The target is a GCN5-related N-acetyltransferase from Burkholderia.

Target sequence: MTSGDTLFTIESIDAAQTHPLRAMILLNGDLDASALAGDQAPTTLHVGVRDASGIVAVASLCEELREDDRAQPAWRLRGMAVHPAVRGMGFGRVLVQVCVRHAEARGAALVWCTARETAYRFYEKLGFAADDATITMPGRTDMAFHVMRRYIDRQSPAG

Starting minibinder: MKKEEEEEEFLAIFKKTLLEALEELKKRWRRRDPNIDFRITVNVEKDEDTGSFRLRAEITLRRRRR

Structure prediction before any mutation:
Amino acid sequence: MTSGDTLFTIESIDAAQTHPLRAMILLNGDLDASALAGDQAPTTLHVGVRDASGIVAVASLCEELREDDRAQPAWRLRGMAVHPAVRGMGFGRVLVQVCVRHAEARGAALVWCTARETAYRFYEKLGFAADDATITMPGRTDMAFHVMRRYIDRQSPAG
Amino acid sequence: MKKEEEEEEFLAIFKKTLLEALEELKKRWRRRDPNIDFRITVNVEKDEDTGSFRLRAEITLRRRRR
């Protein structure tokens, strides 16, 4: 380690380690709301990026069906949060790529997420496709969300 | 029953996916700033509390001086 270096580590983390950044970035500081369904499931992956200040980016991947999709097994990407201090460094892209590839290695047929409008293009560039229609979420009826899907198969769709 | 094999497979998958993603990140950074030194080191570490192994990637960014 040398002076002038900026060091980041990327590793799998425990669910509880995701909560502070989720609260800060996604939940307006509400730590009590930061736990998400599926966080404690044995197959759930939590990944974090750490610098000298602590954890600065997180993402989680859990098994969860889309009720309106027959593709199984289905995995949900959620809890994506990147601290503003490291925004634009590409860590969000790294975390999504790791989660998608992990789901693929675990035999997933589908990886999906719900994305607010500001994140739509980010996921689109990473191979997710949005449903034609948007949805509203309970408690957020003034905001539209995209259900975004990435199907995992051995064969590219023909047109 | 096959906990060791499952952990080994997880570590191998995580290592491969993380390295691939970090090599792409390195390329993107070098295009933006050719004077940046981007180093990736990946280690397997034992979590002393649980006895499980964890894969930890360290990324060092250094701007070369001119």

All structures and effects described here come from computational prediction, not measurement.

## Mutant 1

What happens when the binder changes from F to W at position 14, A to S at 57 and L to W at 61?

Prediction: The modelled interaction gets weaker. On the binder's helix, W14 trades target E11, S12, V47 and V98 for L45 and H102. On its strand, S57 and W61 keep their backbone hydrogen bonds. The bigger ring at 14 may fit poorly, but no mutation is tested alone.

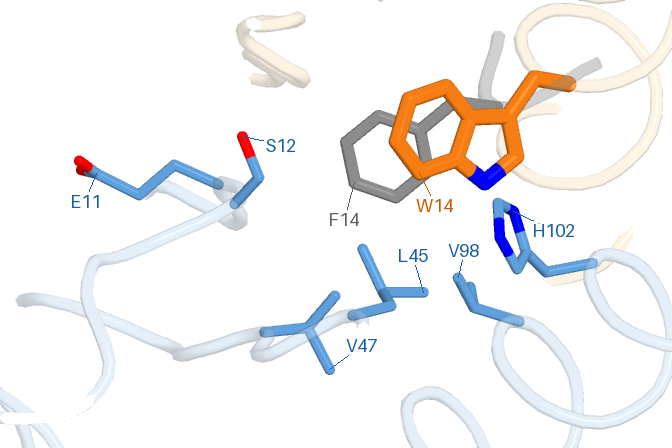
F to W at position 14 (old side chain gray, new orange), with target E11, S12, L45, V47, V98 and H102 in blue. Only one of the repeated predictions is pictured each time, with dashes for its possible hydrogen bonds; some don't hold up in repeat predictions, and the text doesn't count them.

## Mutant 2

The starting sequence remains the working design. How does L to K at position 25 fare?

Prediction: This is a far poorer predicted binder, with no reliable placement on the target. Binder L25 rests against target G90, F91 and V94, a nonpolar patch where burying a charge is probably costly.

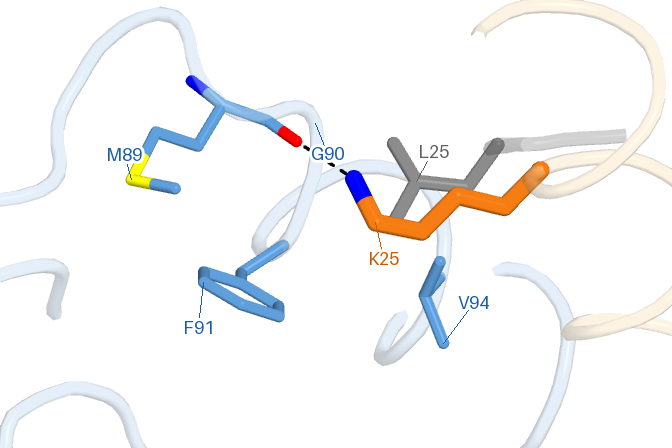
L to K at position 25, beside target G90, F91 and V94.

## Mutant 3

What about L to A at position 22?

Prediction: It brings a predicted loss. Binder L22 touches target V94, while alanine seems too short to reach it consistently. Contacts gained elsewhere do not appear to compensate.

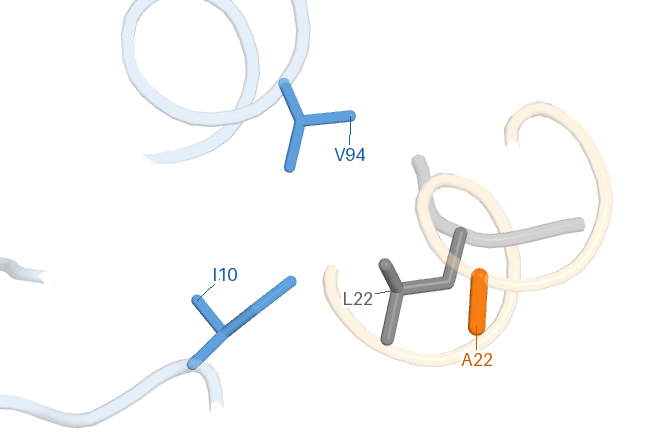
L to A at position 22, near target I10 and V94.

## Mutant 4

What follows from F to H at position 10, R to Y at 28 and I to L at 59?

Prediction: A weaker binder is expected. Binder H10 leaves target L45 and H102 for R106, Y28 shifts from target R93 to G88 and M89, and L59 keeps isoleucine's partners. Binder R62 also loses its salt bridge to target D5. These effects cannot be separated.

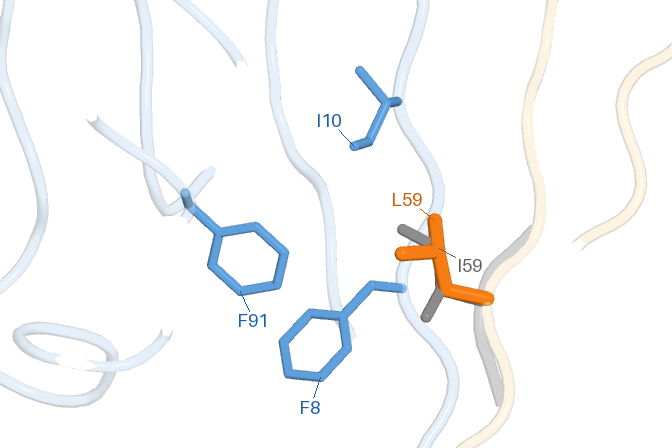
I to L at position 59, with target F8, I10 and F91.

## Mutant 5

How does L to I at position 61 compare?

Prediction: The modelled interaction gets stronger, and this becomes the working design. Binder I61 keeps the backbone hydrogen bond to target T6 and adds contact with target F8. Isoleucine branches next to the backbone, which favors strands and may steady the pairing between the two proteins.

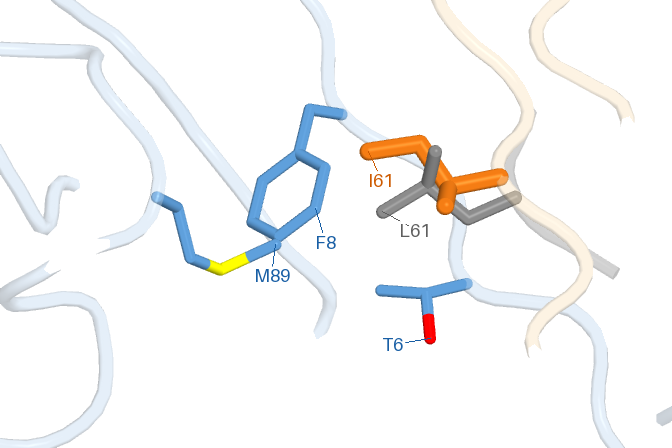
L to I at position 61, with target T6, F8 and M89.

## Mutant 6

What comes of L to A at position 25, L to F at 55 and A to E at 57?

Prediction: The predicted loss is large, and the binder's placement becomes uncertain. Shortening binder L25 plausibly uncovers target F91 and V94, though the added bulk and charge on the strand could also contribute.

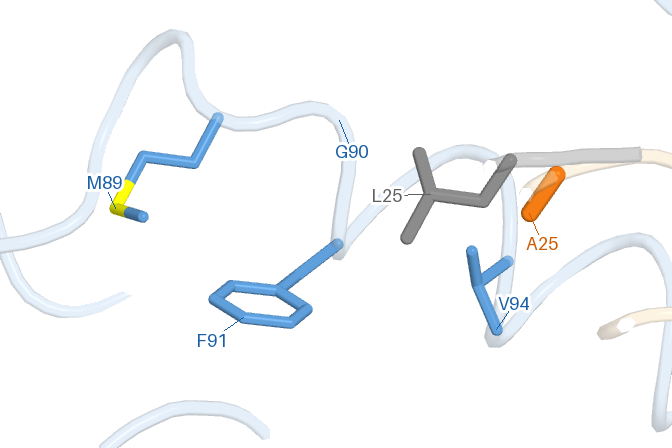
L to A at position 25, near target G90, F91 and V94.

## Mutant 7

What about L to M at position 22, E to Y at 58 and I to L at 61?

Prediction: The mutant is expected to be a much weaker binder. Binder M22 and L61 keep their partners, including target F8 for L61, while Y58 lies against target L7 and T9. Elsewhere, binder L18 loses target V98. Undoing the earlier mutation at 61 probably explains part of the drop.

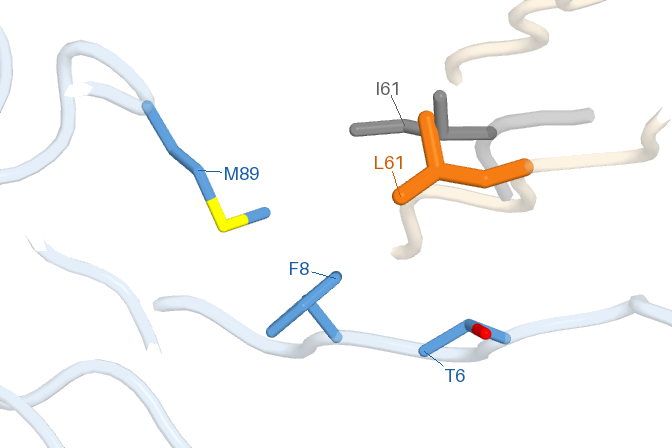
I to L at position 61, beside target T6, F8 and M89.

## Mutant 8

What does A to S at position 57 do?

Prediction: It makes a poorer predicted binder. Serine keeps the backbone pairing with target I10 and even adds a hydrogen bond, so the contacts do not explain the result. Stripping water from its hydroxyl may cost more than that bond returns.

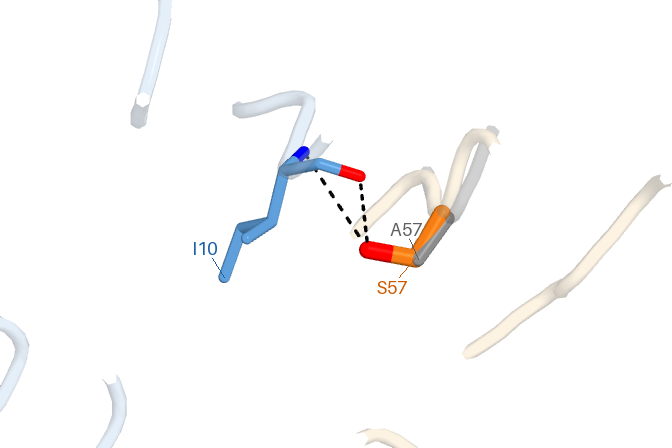
A to S at position 57, beside target I10.

## Mutant 9

And A to G at position 57?

Prediction: The modelled interaction gets much weaker. The backbone bond to target I10 survives, but binder F10 and I13 lose target L45 and R106, respectively. Glycine's flexibility may loosen the strand and the helix beside it.

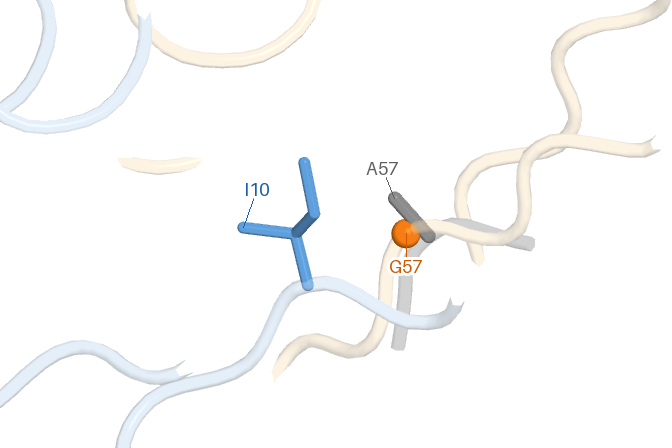
A to G at position 57, beside target I10.

## Mutant 10

How does I to V at position 59 fare?

Prediction: A predicted gain makes this the working design. Both residues hydrogen-bond to the backbone of target F8 and touch target I10, so the contacts offer no explanation. Valine may fit more easily while keeping the branching that suits a strand.

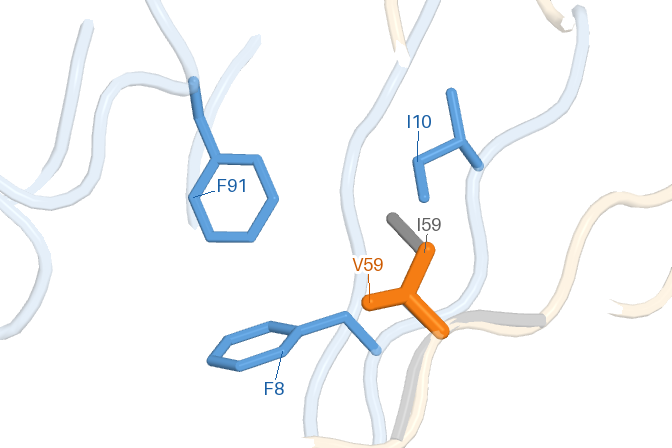
I to V at position 59, with target F8, I10 and F91.

## Mutant 11

What is the effect of R to K at position 56?

Prediction: Predicted binding is about the same, and the working design keeps arginine. Lysine still touches target T9 and E11 but lacks the salt bridge to E11, suggesting that this bridge adds little.

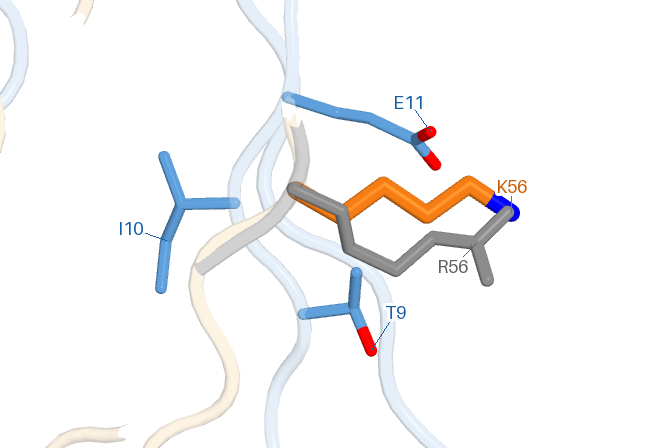
R to K at position 56, near target T9, I10 and E11.

## Mutant 12

What about A to I at position 21?

Prediction: A much weaker binder is expected. Alanine touches only target V94, whereas isoleucine also reaches Q97 and V98. However, binder I13 loses target H102 and A105, as though the extra bulk wedges the helices apart.

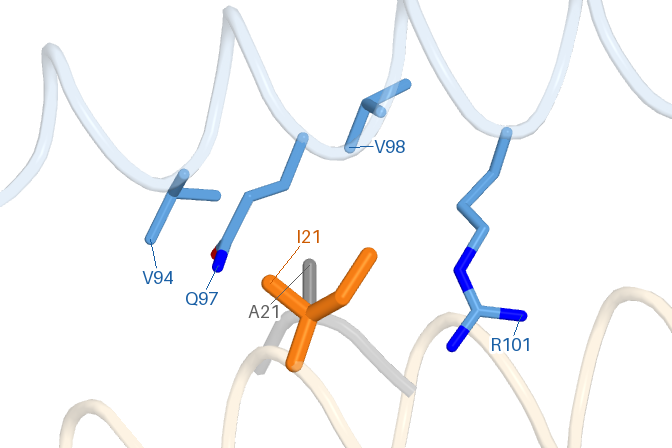
A to I at position 21, facing target V94, Q97 and V98.

## Mutant 13

What follows from T to F at position 17, L to G at 22 and E to R at 58?

Prediction: Together they give a large predicted loss. Binder F17 retains target R101 and R58 meets target L7, but G22 gives up target I10 and V94. Glycine is a likely cause, since it destabilizes helices and shortening this side chain is already unfavorable in mutant 3.

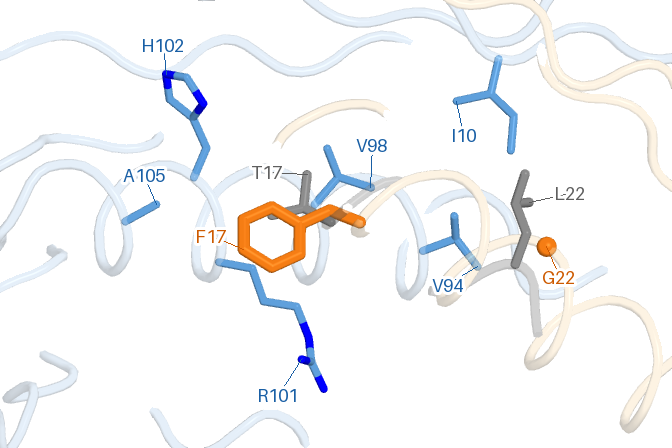
T to F at position 17 and L to G at 22, with target I10, V94 and R101.

## Mutant 14

How does F to L at position 14 compare?

Prediction: The mutant is a poorer predicted binder. Phenylalanine nestles against target E11, S12, V47 and V98, while leucine only grazes the surface. The broad ring seems necessary to fill this site.

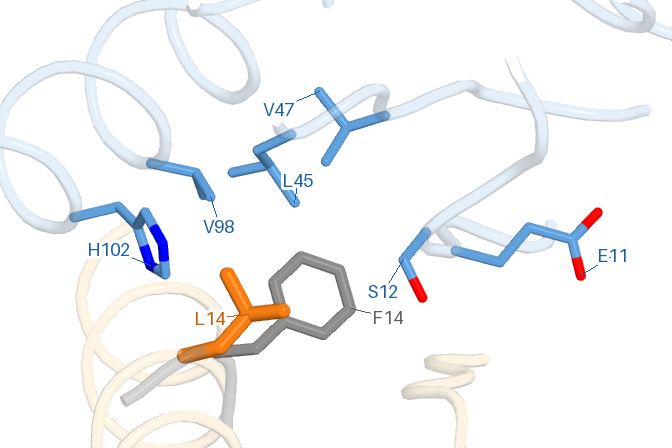
F to L at position 14, among target E11, S12, V47 and V98.

## Mutant 15

What comes of L to F at position 18, R to K at 32 and R to L at 56?

Prediction: The modelled interaction gets far weaker. Binder F18 spreads beyond target I10 and V98 to E11 and V47, possibly crowding binder F14, which loses target E11. Binder L56 cannot form arginine's salt bridge, and position 32 stays peripheral. Each mutation's share is unknown.

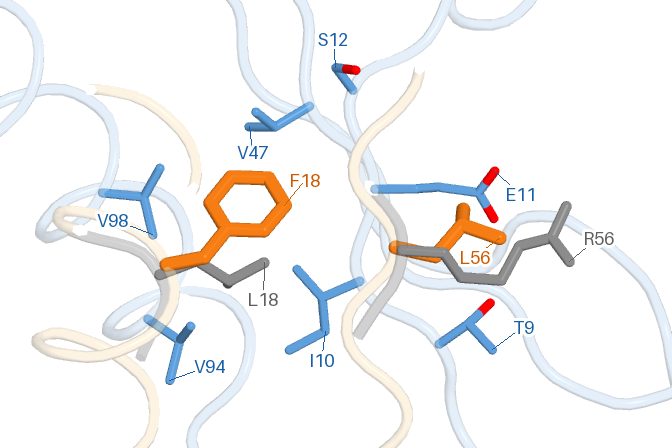
L to F at position 18 and R to L at 56, with target I10, E11, V47 and V98.

## Mutant 16

What happens with I to E at position 13, T to F at 17 and L to V at 55?

Prediction: This is a better predicted binder and becomes the working design. Where threonine touches only target R101, F17 also covers H102 and A105, which binder position 13 largely vacates. Binder V55, like leucine, only brushes the target. The ring may drive the gain, though no mutant isolates it.

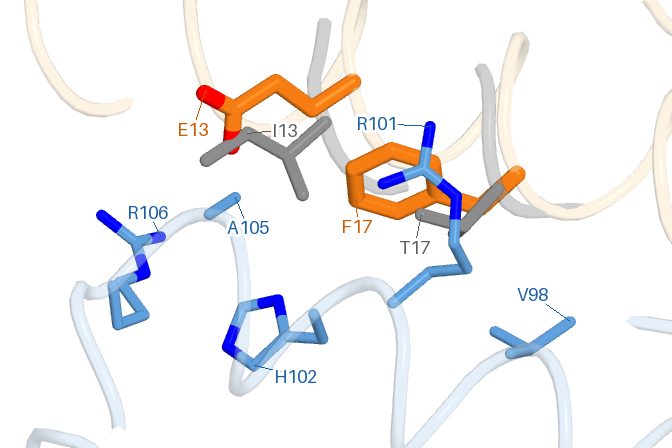
T to F at position 17 and I to E at 13, near target R101, H102, A105 and R106.

## Mutant 17

What about F to I at position 10, A to I at 21 and L to Q at 25?

Prediction: A large predicted loss follows. Binder position 10 lets go of target L45 and H102, and I21 again reaches target Q97 and V98. Binder Q25 hydrogen-bonds to the backbone of target M89 but abandons G90 and F91. Judging by mutant 12, the bulk at 21 could be enough to explain this.

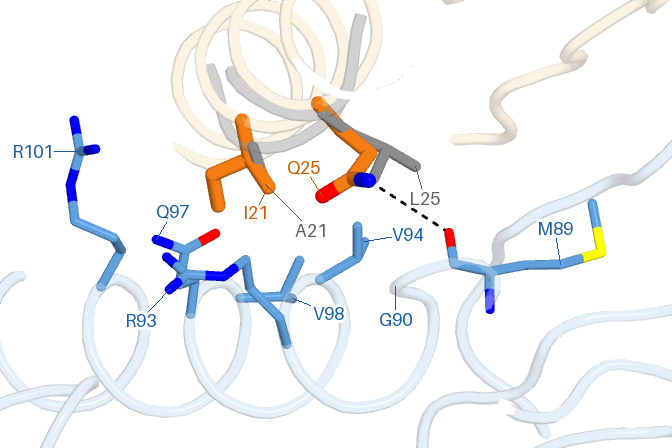
L to Q at position 25 and A to I at 21, with target M89, V94, Q97 and V98.

## What this target wants

The best design is mutant 16, a far better predicted binder than the start. It carries I to E at position 13, T to F at 17, L to V at 55, I to V at 59 and L to I at 61.

Final sequence: MKKEEEEEEFLAEFKKFLLEALEELKKRWRRRDPNIDFRITVNVEKDEDTGSFRVRAEVTIRRRRR

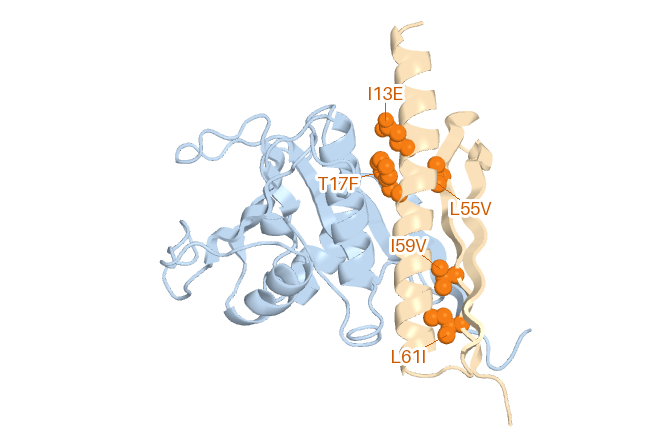
The final complex, with the target pale blue, the binder pale orange and side chains that differ from the start as orange spheres.

The predictions favor a binder strand whose positions 57, 59 and 61 pair with the backbone of target I10, F8 and T6. They prefer alanine at 57 over serine or glycine, valine at 59 and isoleucine at 61. Position 56 accepts arginine or lysine.

On the binder's helix, they favor a nonpolar face with carefully matched sizes. Phenylalanine suits position 14, against target V47 and V98, and probably positions 10 and 17, around target H102. Leucines at 18, 22 and 25 together cover target I10, F91, V94 and V98, with a small alanine at binder position 21.

The predictions argue against bulk at 21, shorter side chains at 14 or 22, and a charged residue such as lysine at 25. Added contacts alone are a poor guide, since a residue can touch more of the target while predicted binding falls.